# Fitting an antibody Fv to a SnoaL-like protein

A helical threonine stands out at this site on a bacterial SnoaL-like domain-containing protein: the starting antibody surrounds it with aromatic and aliphatic side chains. All structures and binding effects described here are predicted by computation, and none is measured in a laboratory.

Target sequence: MTATLEEKNTALVLDALDTLFNRKDYAKAAQFWSGSYVQHSRHVPAGRDGLFGLVRTLGDLRFEYDRVIAKDDFVWVHSRYTSSASPAALIGVDILRIEDGKLVEHWDVLQDEATRGESAGGHPMFGDTFAGER

Starting Fv: VH: QVQLVQSGAEVKKPGSSVKVSCKASGGNFDKIGINWVRQAPGQGLEWMGGIFAIFDYINYAQKFQGRVTITADKSTSTAYMELSSLRSEDTAVYYCARSLYEDGGIRWYFDVWGQGTTVTVSS VL: QSVLTQPPSASGTPGQRVTISCSGSSSYIERAKINWYQQLPGTAPKLLIYDNNKRPSGVPDRFSGSKSGTSASLAISGLQSEDEADYYCAAPLNILIPAVFGGGIKLTVL

In silico complex, binder last:
């Protein structure tokens, strides 16, 4: 069976995010992100250079994912971002649009990770365990 | 010893712009971020934005997005903050403050401050 | 509204121990690295405490920081007249925003 467009796009997005945030291989990462990349995140500076500059400056930023859904040219990633300088991890959804095998556009919705004491329902926002209980 | 020295006081009319300089000395400009914090008369401290010049990383507080421009000249170890479309409520003391980049990451406290630049916006 | 809240004023007498507070949600206070700044009248702020309880070189050990529950605290022992100043707590809001400040507290030494 040949991989679907959505399966190919999912693999591309996860490889790109891991390459940039976890491996910090900016030369390879530049091959995934379009030179015309558009960023809709509240805090990420414009363009590919803005995204890469953010990652370089923070230095210890890490990315994890849980659920991934792809439809047509969009991939939605249930994401967790950590840095030792941050009071809490950020949990949310990254939305990426792919065009001609490149990441061309991004949106996100992110919020602070809840502790067990902050959880109204008693279930973690990410994965199977609460942060600090892993 | 690291010092941040700012440009002098400015008196401006509404609708104009102001550009404040902050010169760093006694350290490695590539290993610091320069942050801008303002204080209106009788009020508290408010972070406006910052620059980490070696990585061309610039970040602005949402409140000032579109009116503030922060730049740096690495050859003179000087950062600049320009605030446009000035209003009377922009009357404040504007401070620059340094954050360090150490051990592969930025330190989120401001250990050195400039002396402040008073900007008065009056009709 | 404010992530960090401080009362507007406090007072003490020379030689006393005074505690200056900074409030926030329990999860934020528990996780954040709280910094304290002293601002003497007519001067720039000065870093007094960083990362909750660490003192920069040159800051006397009569200044100390701590936190518990919904509150961070700056304690000043052996209060002196020159300690009359405004005191600000601050911390990063998240990965992207390096500083939110409390409203500041004016300490008067009587």
């Amino acid at each position: 069976m040949t991989a679907t467009l959505e399966e190919k796009n999912t693999a591309l997005v996860l490889d790109a995010l891991d390459t940039l945030f976890n491996r910090k291989d900016y030369a390879k990462a530049a091959q995934f992100w379009s030179g015309s990349y558009v960023q809709h995140s509240r805090h990420v500076p414009a363009g590919r250079d803005g995204l890469f500059g953010l990652v370089r400056t923070l230095g210890d930023l890490r990315f994890e994912y849980d659920r991934v859904i792809a439809k047509d040219d969009f991939v939605w990633v249930h994401s967790r971002y950590t840095s030792s300088a941050s009071p809490a991890a950020l949990i949310g959804v990254d939305i990426l649009r792919i065009e001609d095998g490149k990441l061309v556009e991004h949106w996100d919705v992110l919020q602070d990770e809840a502790t067990r004491g902050e959880s109204a329902g008693g279930h973690p926002m990410f994965g199977d365990t609460f942060a600090g209980e892993r | 010893q690291v010092q941040l020295v700012q440009s002098g006081a400015e008196v401006k009319k509404p609708g104009s712009s102001v550009k404040v300089s902050c010169k760093a000395s006694g350290g490695n400009f590539d290993k610091i971020g320069i942050n801008w914090v303002r204080q209106a008369p009788g009020q508290g401290l408010e972070w406006m934005g910052g620059i980490f010049a070696i990585f061309d990383y610039i970040n602005y507080a949402q409140k000032f997005q579109g009116r503030v421009t922060i730049t740096a000249d690495k050859s003179t170890s000087t950062a600049y903050m320009e605030l446009s479309s000035l209003r009377s409520e922009d009357t404040a003391v504007y401070y620059c403050a340094r954050s360090l980049y150490e051990d592969g990451g930025i330190r989120w406290y401001f250990d050195v401050w400039g002396q402040g630049t008073t900007v008065t916006v009056s009709s | 509204q404010s992530v960090l809240t401080q009362p507007p004023s406090a007072s003490g007498t020379p030689g006393q121990r005074v505690t200056i507070s900074c409030s926030g949600s329990s999860s934020y206070i528990e996780r954040a690295k709280i910094n304290w700044y002293q601002q003497l009248p007519g001067t720039a702020p000065k870093l007094l405490i960083y990362d909750n309880n660490k003192r920069p070189s040159g800051v006397p050990d009569r200044f100390s920081g701590s936190k518990s529950g919904t509150s961070a605290s700056l304690a000043i022992s052996g209060l002196q007249s020159e300690d009359e100043a405004d005191y600000y707590c601050a911390a990063p809001l998240n990965i992207l925003i390096p500083a939110v400040f409390g409203g500041g507290i004016k300490l008067t030494v009587l």

Binder residues carry the prefix VH or VL, and unprefixed residues belong to the target. Numbering is sequential along each chain and follows no antibody scheme. Each round alters the parent sequence, meaning the best design so far, and is ranked against it.

## Around target T57 and the S83–L90 stretch

In the starting design, VH F55 lies against R56 and T57, VH W108 against L58, and VL R31 and VL A32 against P87. What does round 1 do by combining VH F55W/W108L with VL R31Y/A32I?

The variant ranks far lower and cannot be placed reliably on the target. Resizing side chains on both chains may spoil the fit, though no single substitution can be blamed.

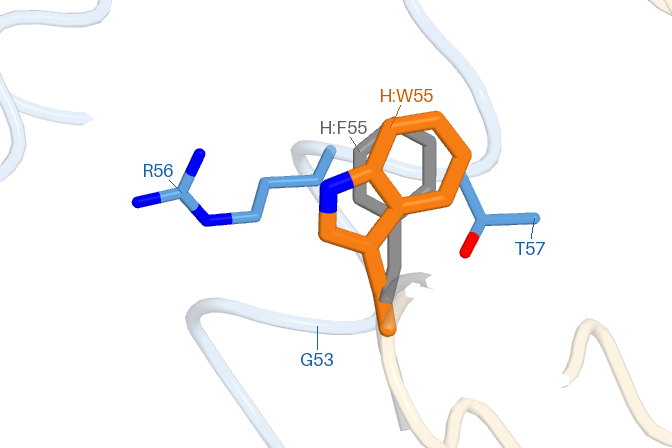
VH F55W overlaid on the parent's pose near G53, R56 and T57, with the old side chain gray, the new one orange and target residues blue. Throughout, dashed lines are the polar contacts of just the one model drawn; the description keeps to bonds found in a majority of the models.

VL I95 nestles among L61, Y81, S83, S86 and L90, while VL N94 grazes S86 and P87. How does VL N94S/I95L fare in round 2?

It ranks lower, with an uncertain pose. These substitutions look conservative, but a shorter polar side chain or a shifted branch point could unsettle CDR-L3.

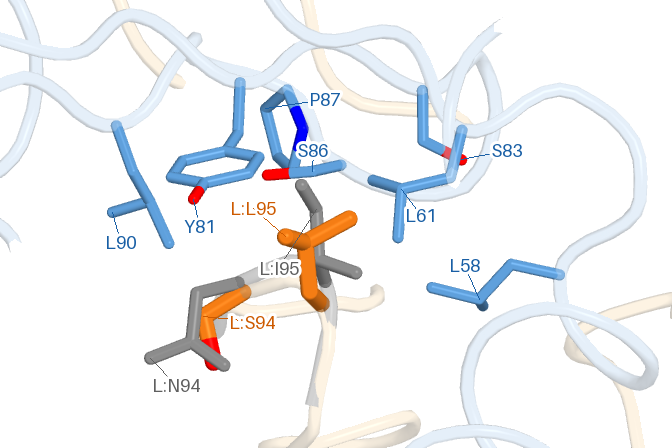
VL N94S/I95L with L61, Y81, S86, P87 and L90.

Round 3 makes VH G104Q/W108F and VL K33S/N94V. VH W108 rests on L58, and the other contacts are faint: VH G104 with G59, VL K33 with S84, and VL N94 with S86 and P87. What follows?

The design ranks far lower, and no dependable complex emerges. Lightly touching residues may still shape their loops, or the smaller ring may cover L58 poorly.

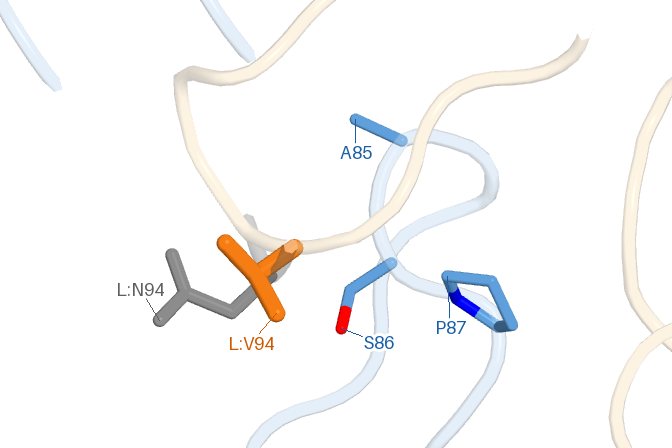
VL N94V beside A85, S86 and P87.

VH Y101 hydrogen-bonds to the R56 backbone and leans on T57, VH E102 has no lasting contact, VH G104 skims G59, and VL I95 occupies the L61–Y81–L90 patch. Where does round 4, VH Y101L/E102H/G104K with VL I95L, land?

It ranks about level, so the parent sequence stays. VH L101 keeps T57 but loses the hydrogen bond, VH H102 remains unengaged, and VH K104 brushes D60. VL L95 fills the same patch and makes a backbone hydrogen bond to S86. Leucine seems tolerable here, which casts suspicion on VL N94S in round 2, although gains and losses could be cancelling.

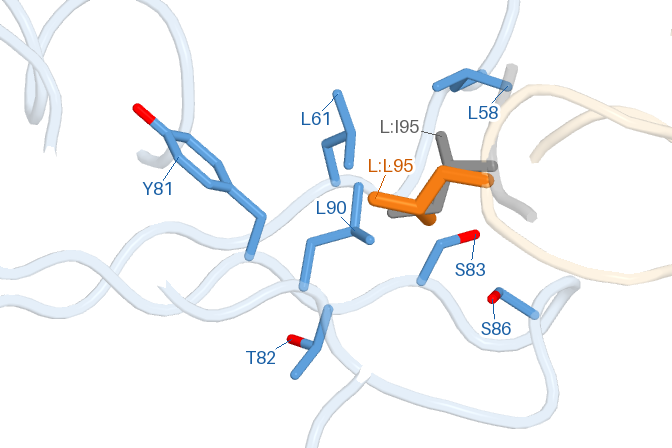
VL I95L among L61, Y81, S83, S86 and L90.

Round 5 tries VL I95L/I97P, changing the same patch-filling isoleucine and a nearby one with no persistent target contact. What is the effect?

This pair ranks far lower and leaves the binding geometry unresolved. Since leucine is accommodated in round 4, proline is the likelier cause: it restricts the backbone and removes an amide hydrogen, possibly distorting CDR-L3.

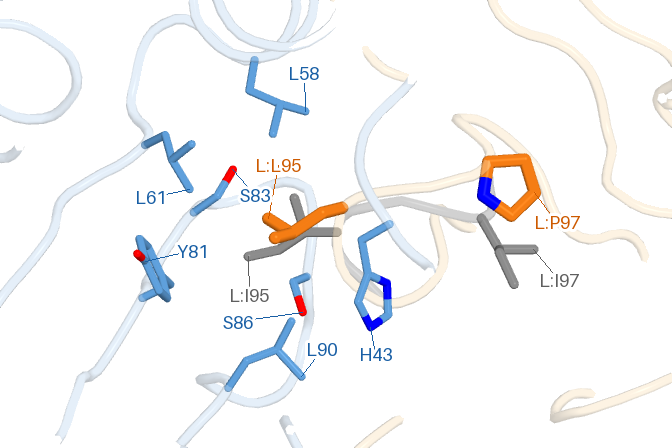
VL I95L/I97P with H43, L61, Y81 and L90.

VH G105 lightly meets T57 and L58, and the ring of VL Y28 sits against P87. How do VH G105L and VL Y28R compare in round 6?

Together they rank far lower, without a trustworthy pose. Aromatic rings pair well with proline, so losing the tyrosine may be costly, and leucine might also crowd CDR-H3. The starting design remains the parent sequence.

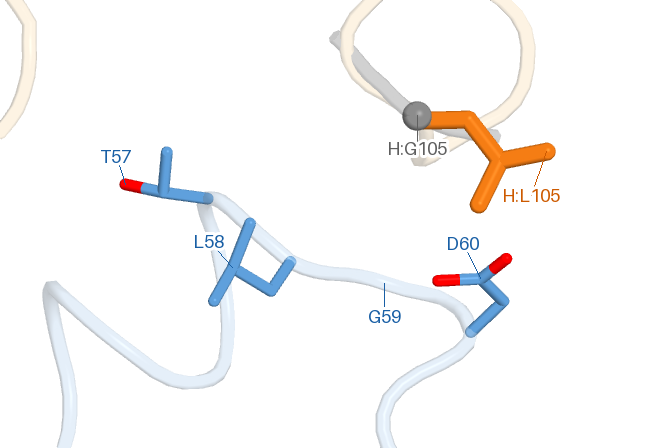
VH G105L near T57, L58, G59 and D60.

## The VL side, from target H43 to E118

VL L96 contacts H43, while VL K33 only just reaches S84. What comes of VL K33L/L96F in round 7?

The variant ranks far higher and becomes the parent sequence. VL F96 keeps H43 and extends to L54, L90 and L110, whereas VL L33 holds no stable contact. Packing is lost between VH F55 and T57 and between VL I95 and S86. The ring probably fills a leucine-lined hollow that the smaller side chain leaves open, though this round alone cannot separate the substitutions.

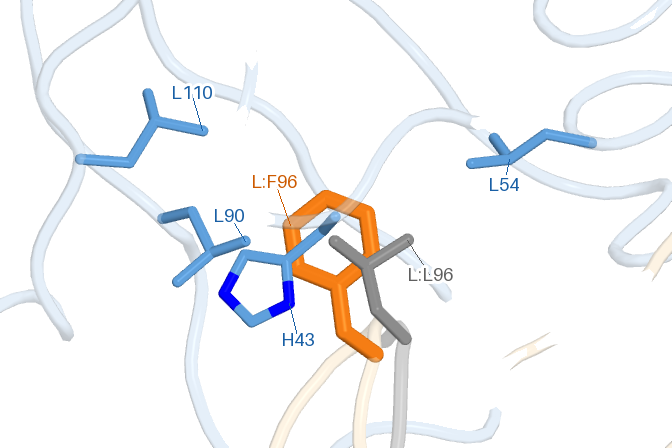
VL L96F with H43, L54, L90 and L110.

Round 8 adds a hydroxyl to the ring lying among H43, L54, L90 and L110. How does VL F96Y rank?

Lower, so phenylalanine stays. VL Y96 retains H43, L54 and L90 but loses L110. Next door, VL I95 trades Y81 and T82 for packing against L58 and S86, while VH F55 regains T57. The polar tip plausibly suits this greasy hollow poorly and shifts the loop.

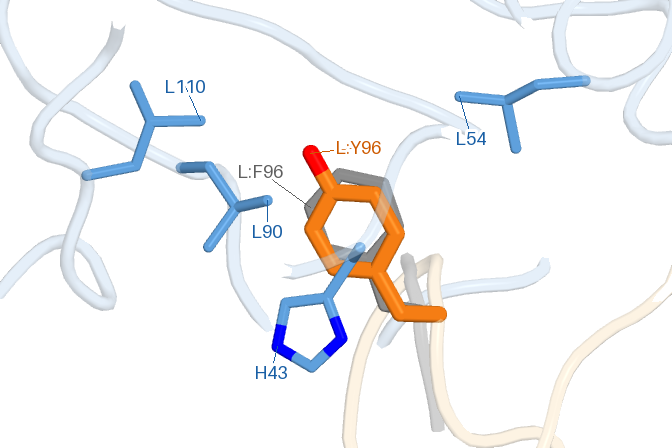
VL F96Y with H43, L54, L90 and L110.

In the parent sequence, VL S27 hydrogen-bonds to E118. What happens when round 9 removes its side chain with VL S27G?

The rank is essentially unchanged, and the substitution is not kept. The bond disappears, as do the contacts of VL R31 with A88 and VL F96 with L54. Meanwhile VH F55 picks up T57 and VL N94 settles against D112. A peripheral hydrogen bond may be worth little when water can replace it.

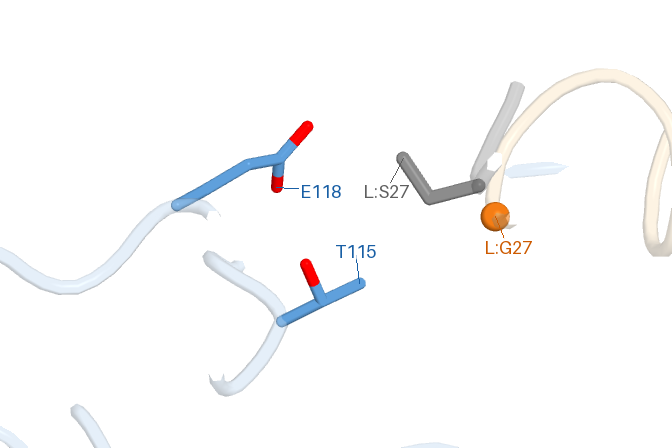
VL S27G near T115 and E118.

## Between the target's G53–T57 helix and D112

VH Y57 covers P45, G53, L54 and T57, and VH I106 both touches T57 and bonds to it backbone to backbone. VH G104 grazes R56, L58 and G59, and VL S27 bonds to E118. What does round 10 yield with VH Y57R/G104A/I106P and VL S27I?

It yields a design that ranks far lower and has no clear placement. Arginine lacks tyrosine's broad ring and proline cannot donate a backbone hydrogen bond, so either could loosen the modelled hold on the helix.

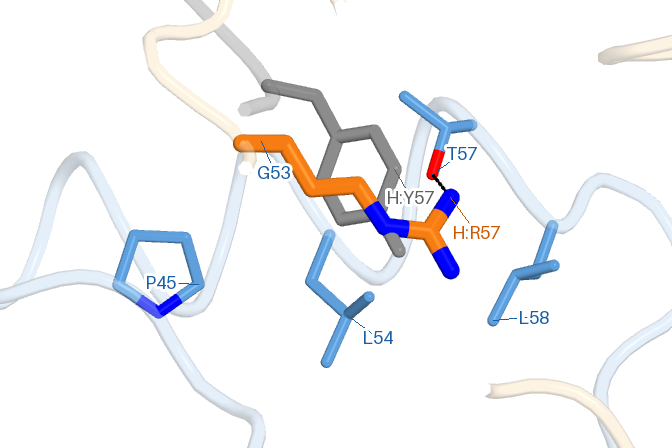
VH Y57R with P45, G53, L54, T57 and L58.

Round 11 combines VH G105Y with VL Y28P/I95G/F96L. VH G105 skims T57 through G59, VL Y28 meets P87, and VL F96 fills its hollow. VL I95 contacts L61, Y81, T82, S83 and L90, with a backbone bond to S86. Where does this variant stand?

It ranks far lower, and its contacts cannot be read reliably. Stripping so much nonpolar surface from VL is a likely cause, although the bulky new VH tyrosine may contribute.

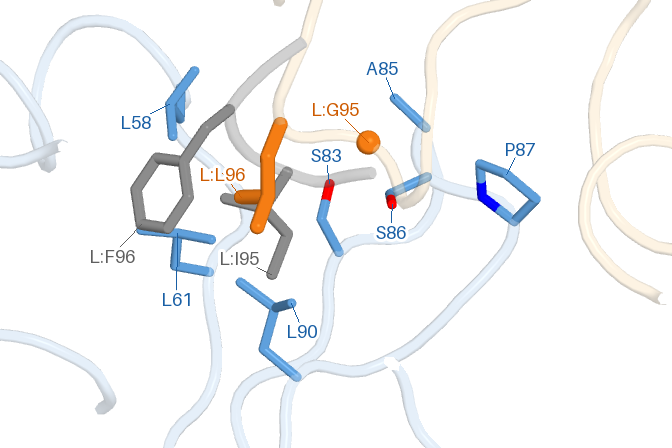
VL I95G/F96L overlaid on the parent's pose near L58, L61, S86 and L90.

VL N94 hydrogen-bonds to D112 in the parent sequence, and VH G104 lies loosely by R56, L58 and G59. What do VH G104S and VL N94L do in round 12?

They rank far lower, with no settled pose. Leucine cannot bond to a carboxylate as asparagine's amide can. Because VH position 104 accepts lysine in round 4, the lost asparagine is the stronger suspect.

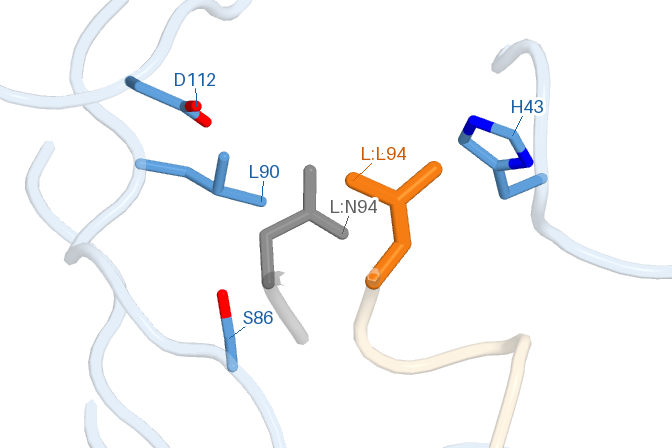
VL N94L with H43, S86, L90 and D112.

Round 13 makes VH N59D/W108F and VL N94V/I95M. The old residues respectively brush H43, rest on L58, bond to D112 and fill the L61–Y81–L90 patch. How does the set perform?

The result ranks far lower, and its orientation is uncertain. Every variant replacing VL N94 has now ranked lower, which suggests a role for the amide, but each also carries other substitutions.

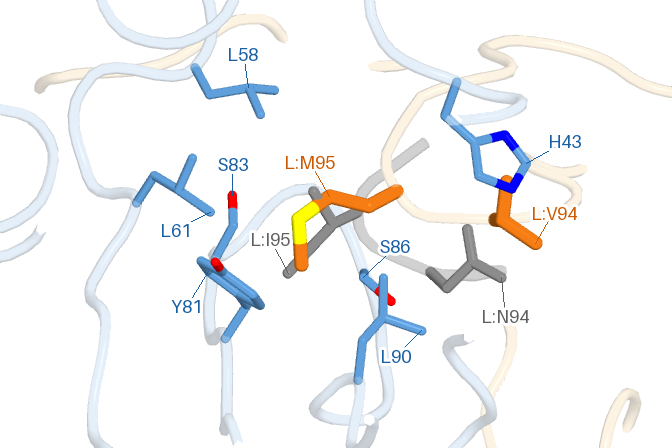
VL N94V/I95M with H43, L61, Y81, S86 and L90.

## Around target G59, S84 and the adjoining helix

VH G105 makes only glancing contact with T57, L58 and G59. What does VH G105T alone do in round 14?

It ranks higher and is carried forward. VH T105 hydrogen-bonds to the backbone of T57, G59 and D60 and fits against G59 and D60. VH W108 and VL P92 gain A85, while VH Y57 loses G53 and VL F96 loses L110. A small hydroxyl-bearing side chain appears well matched to the exposed backbone where the helix ends.

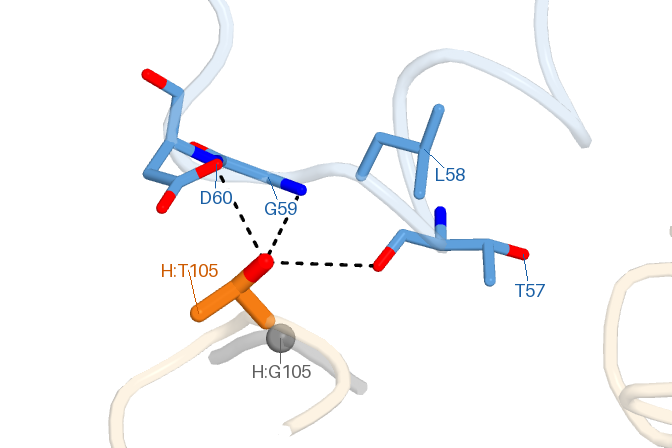
VH G105T with T57, L58, G59 and D60.

VL L33 now sits at the very edge of S84. What changes when round 15 restores lysine with VL L33K?

The rank holds about steady, and the parent sequence is retained. Lysine touches S84 just as faintly. This indifference implies that VL L96F supplies the gain in round 7.

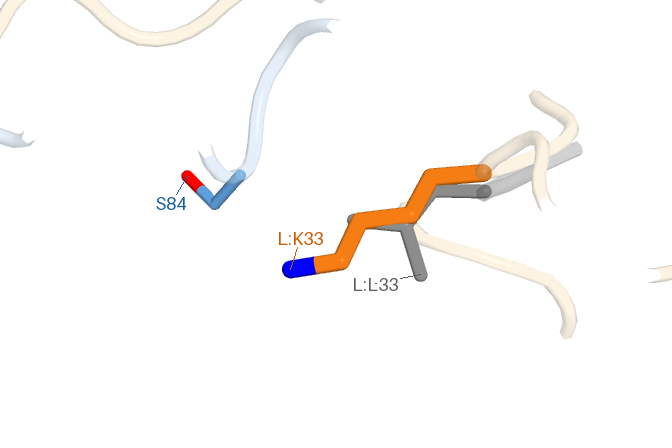
VL L33K beside S84.

VH F52 leans on T57, VH F55 on G53 and R56, and VH W108 on L58 and A85, while VL L33 grazes S84. How does round 16, VH F52V/F55Y/W108Y with VL L33K, turn out?

The combination ranks higher and is adopted. VH V52, VH Y55 and VL K33 keep their predecessors' partners, and VH Y108 keeps only A85. VL F96 now reaches L58 and VH Y101 lies against R56, while VL P92 leaves A85. Given round 15, the VH substitutions probably account for the gain, but the contacts do not reveal which one or why.

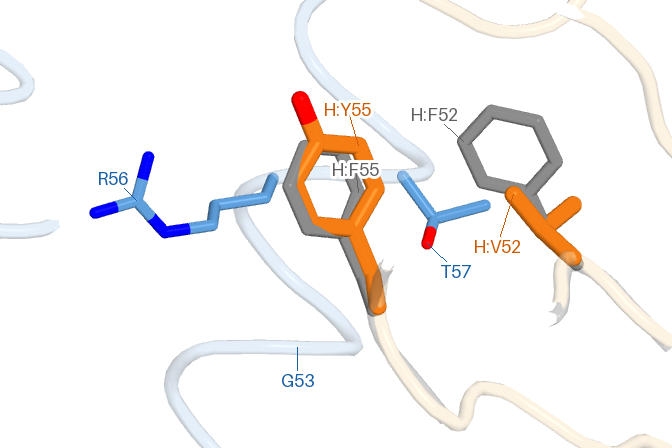
VH F52V/F55Y with G53, R56 and T57.

## The whole interface

The round 16 design is the best overall. It ranks far higher than the start, has a confidently predicted interface, and carries VH F52V/F55Y/G105T/W108Y and VL L96F.

Final Fv: VH: QVQLVQSGAEVKKPGSSVKVSCKASGGNFDKIGINWVRQAPGQGLEWMGGIVAIYDYINYAQKFQGRVTITADKSTSTAYMELSSLRSEDTAVYYCARSLYEDGTIRYYFDVWGQGTTVTVSS VL: QSVLTQPPSASGTPGQRVTISCSGSSSYIERAKINWYQQLPGTAPKLLIYDNNKRPSGVPDRFSGSKSGTSASLAISGLQSEDEADYYCAAPLNIFIPAVFGGGIKLTVL

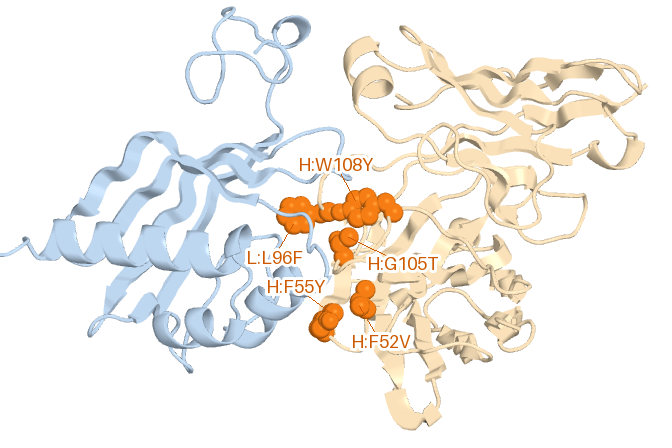
The final complex, with the target pale blue, the binder pale orange and side chains that differ from the start as orange spheres.

The predictions favor a hydrophobic CDR-L3 tip. VL position 96 does best with phenylalanine, against H43, L58 and L90, and VL position 95 suits a branched aliphatic residue against L61, Y81 and L90. Beside them, VL N94 seems worth keeping, as does the cover that VL Y28, VL R31 and VL A32 give to P87.

On VH, the predictions favor threonine at position 105, bonding to the backbone around G59. VH Y57, VH Y101 and VH I106 enclose T57, and valine at VH 52 with tyrosines at VH 55 and VH 108 is supported as a set. VL positions 27 and 33 appear more forgiving.

The clearest thing to avoid is a hydroxyl on the VL 96 ring. Evidence from combined substitutions also argues against new prolines in the contact loops, replacing VL N94, trimming the CDR-L3 tip, and exchanging VH Y57 or VL Y28 for arginine.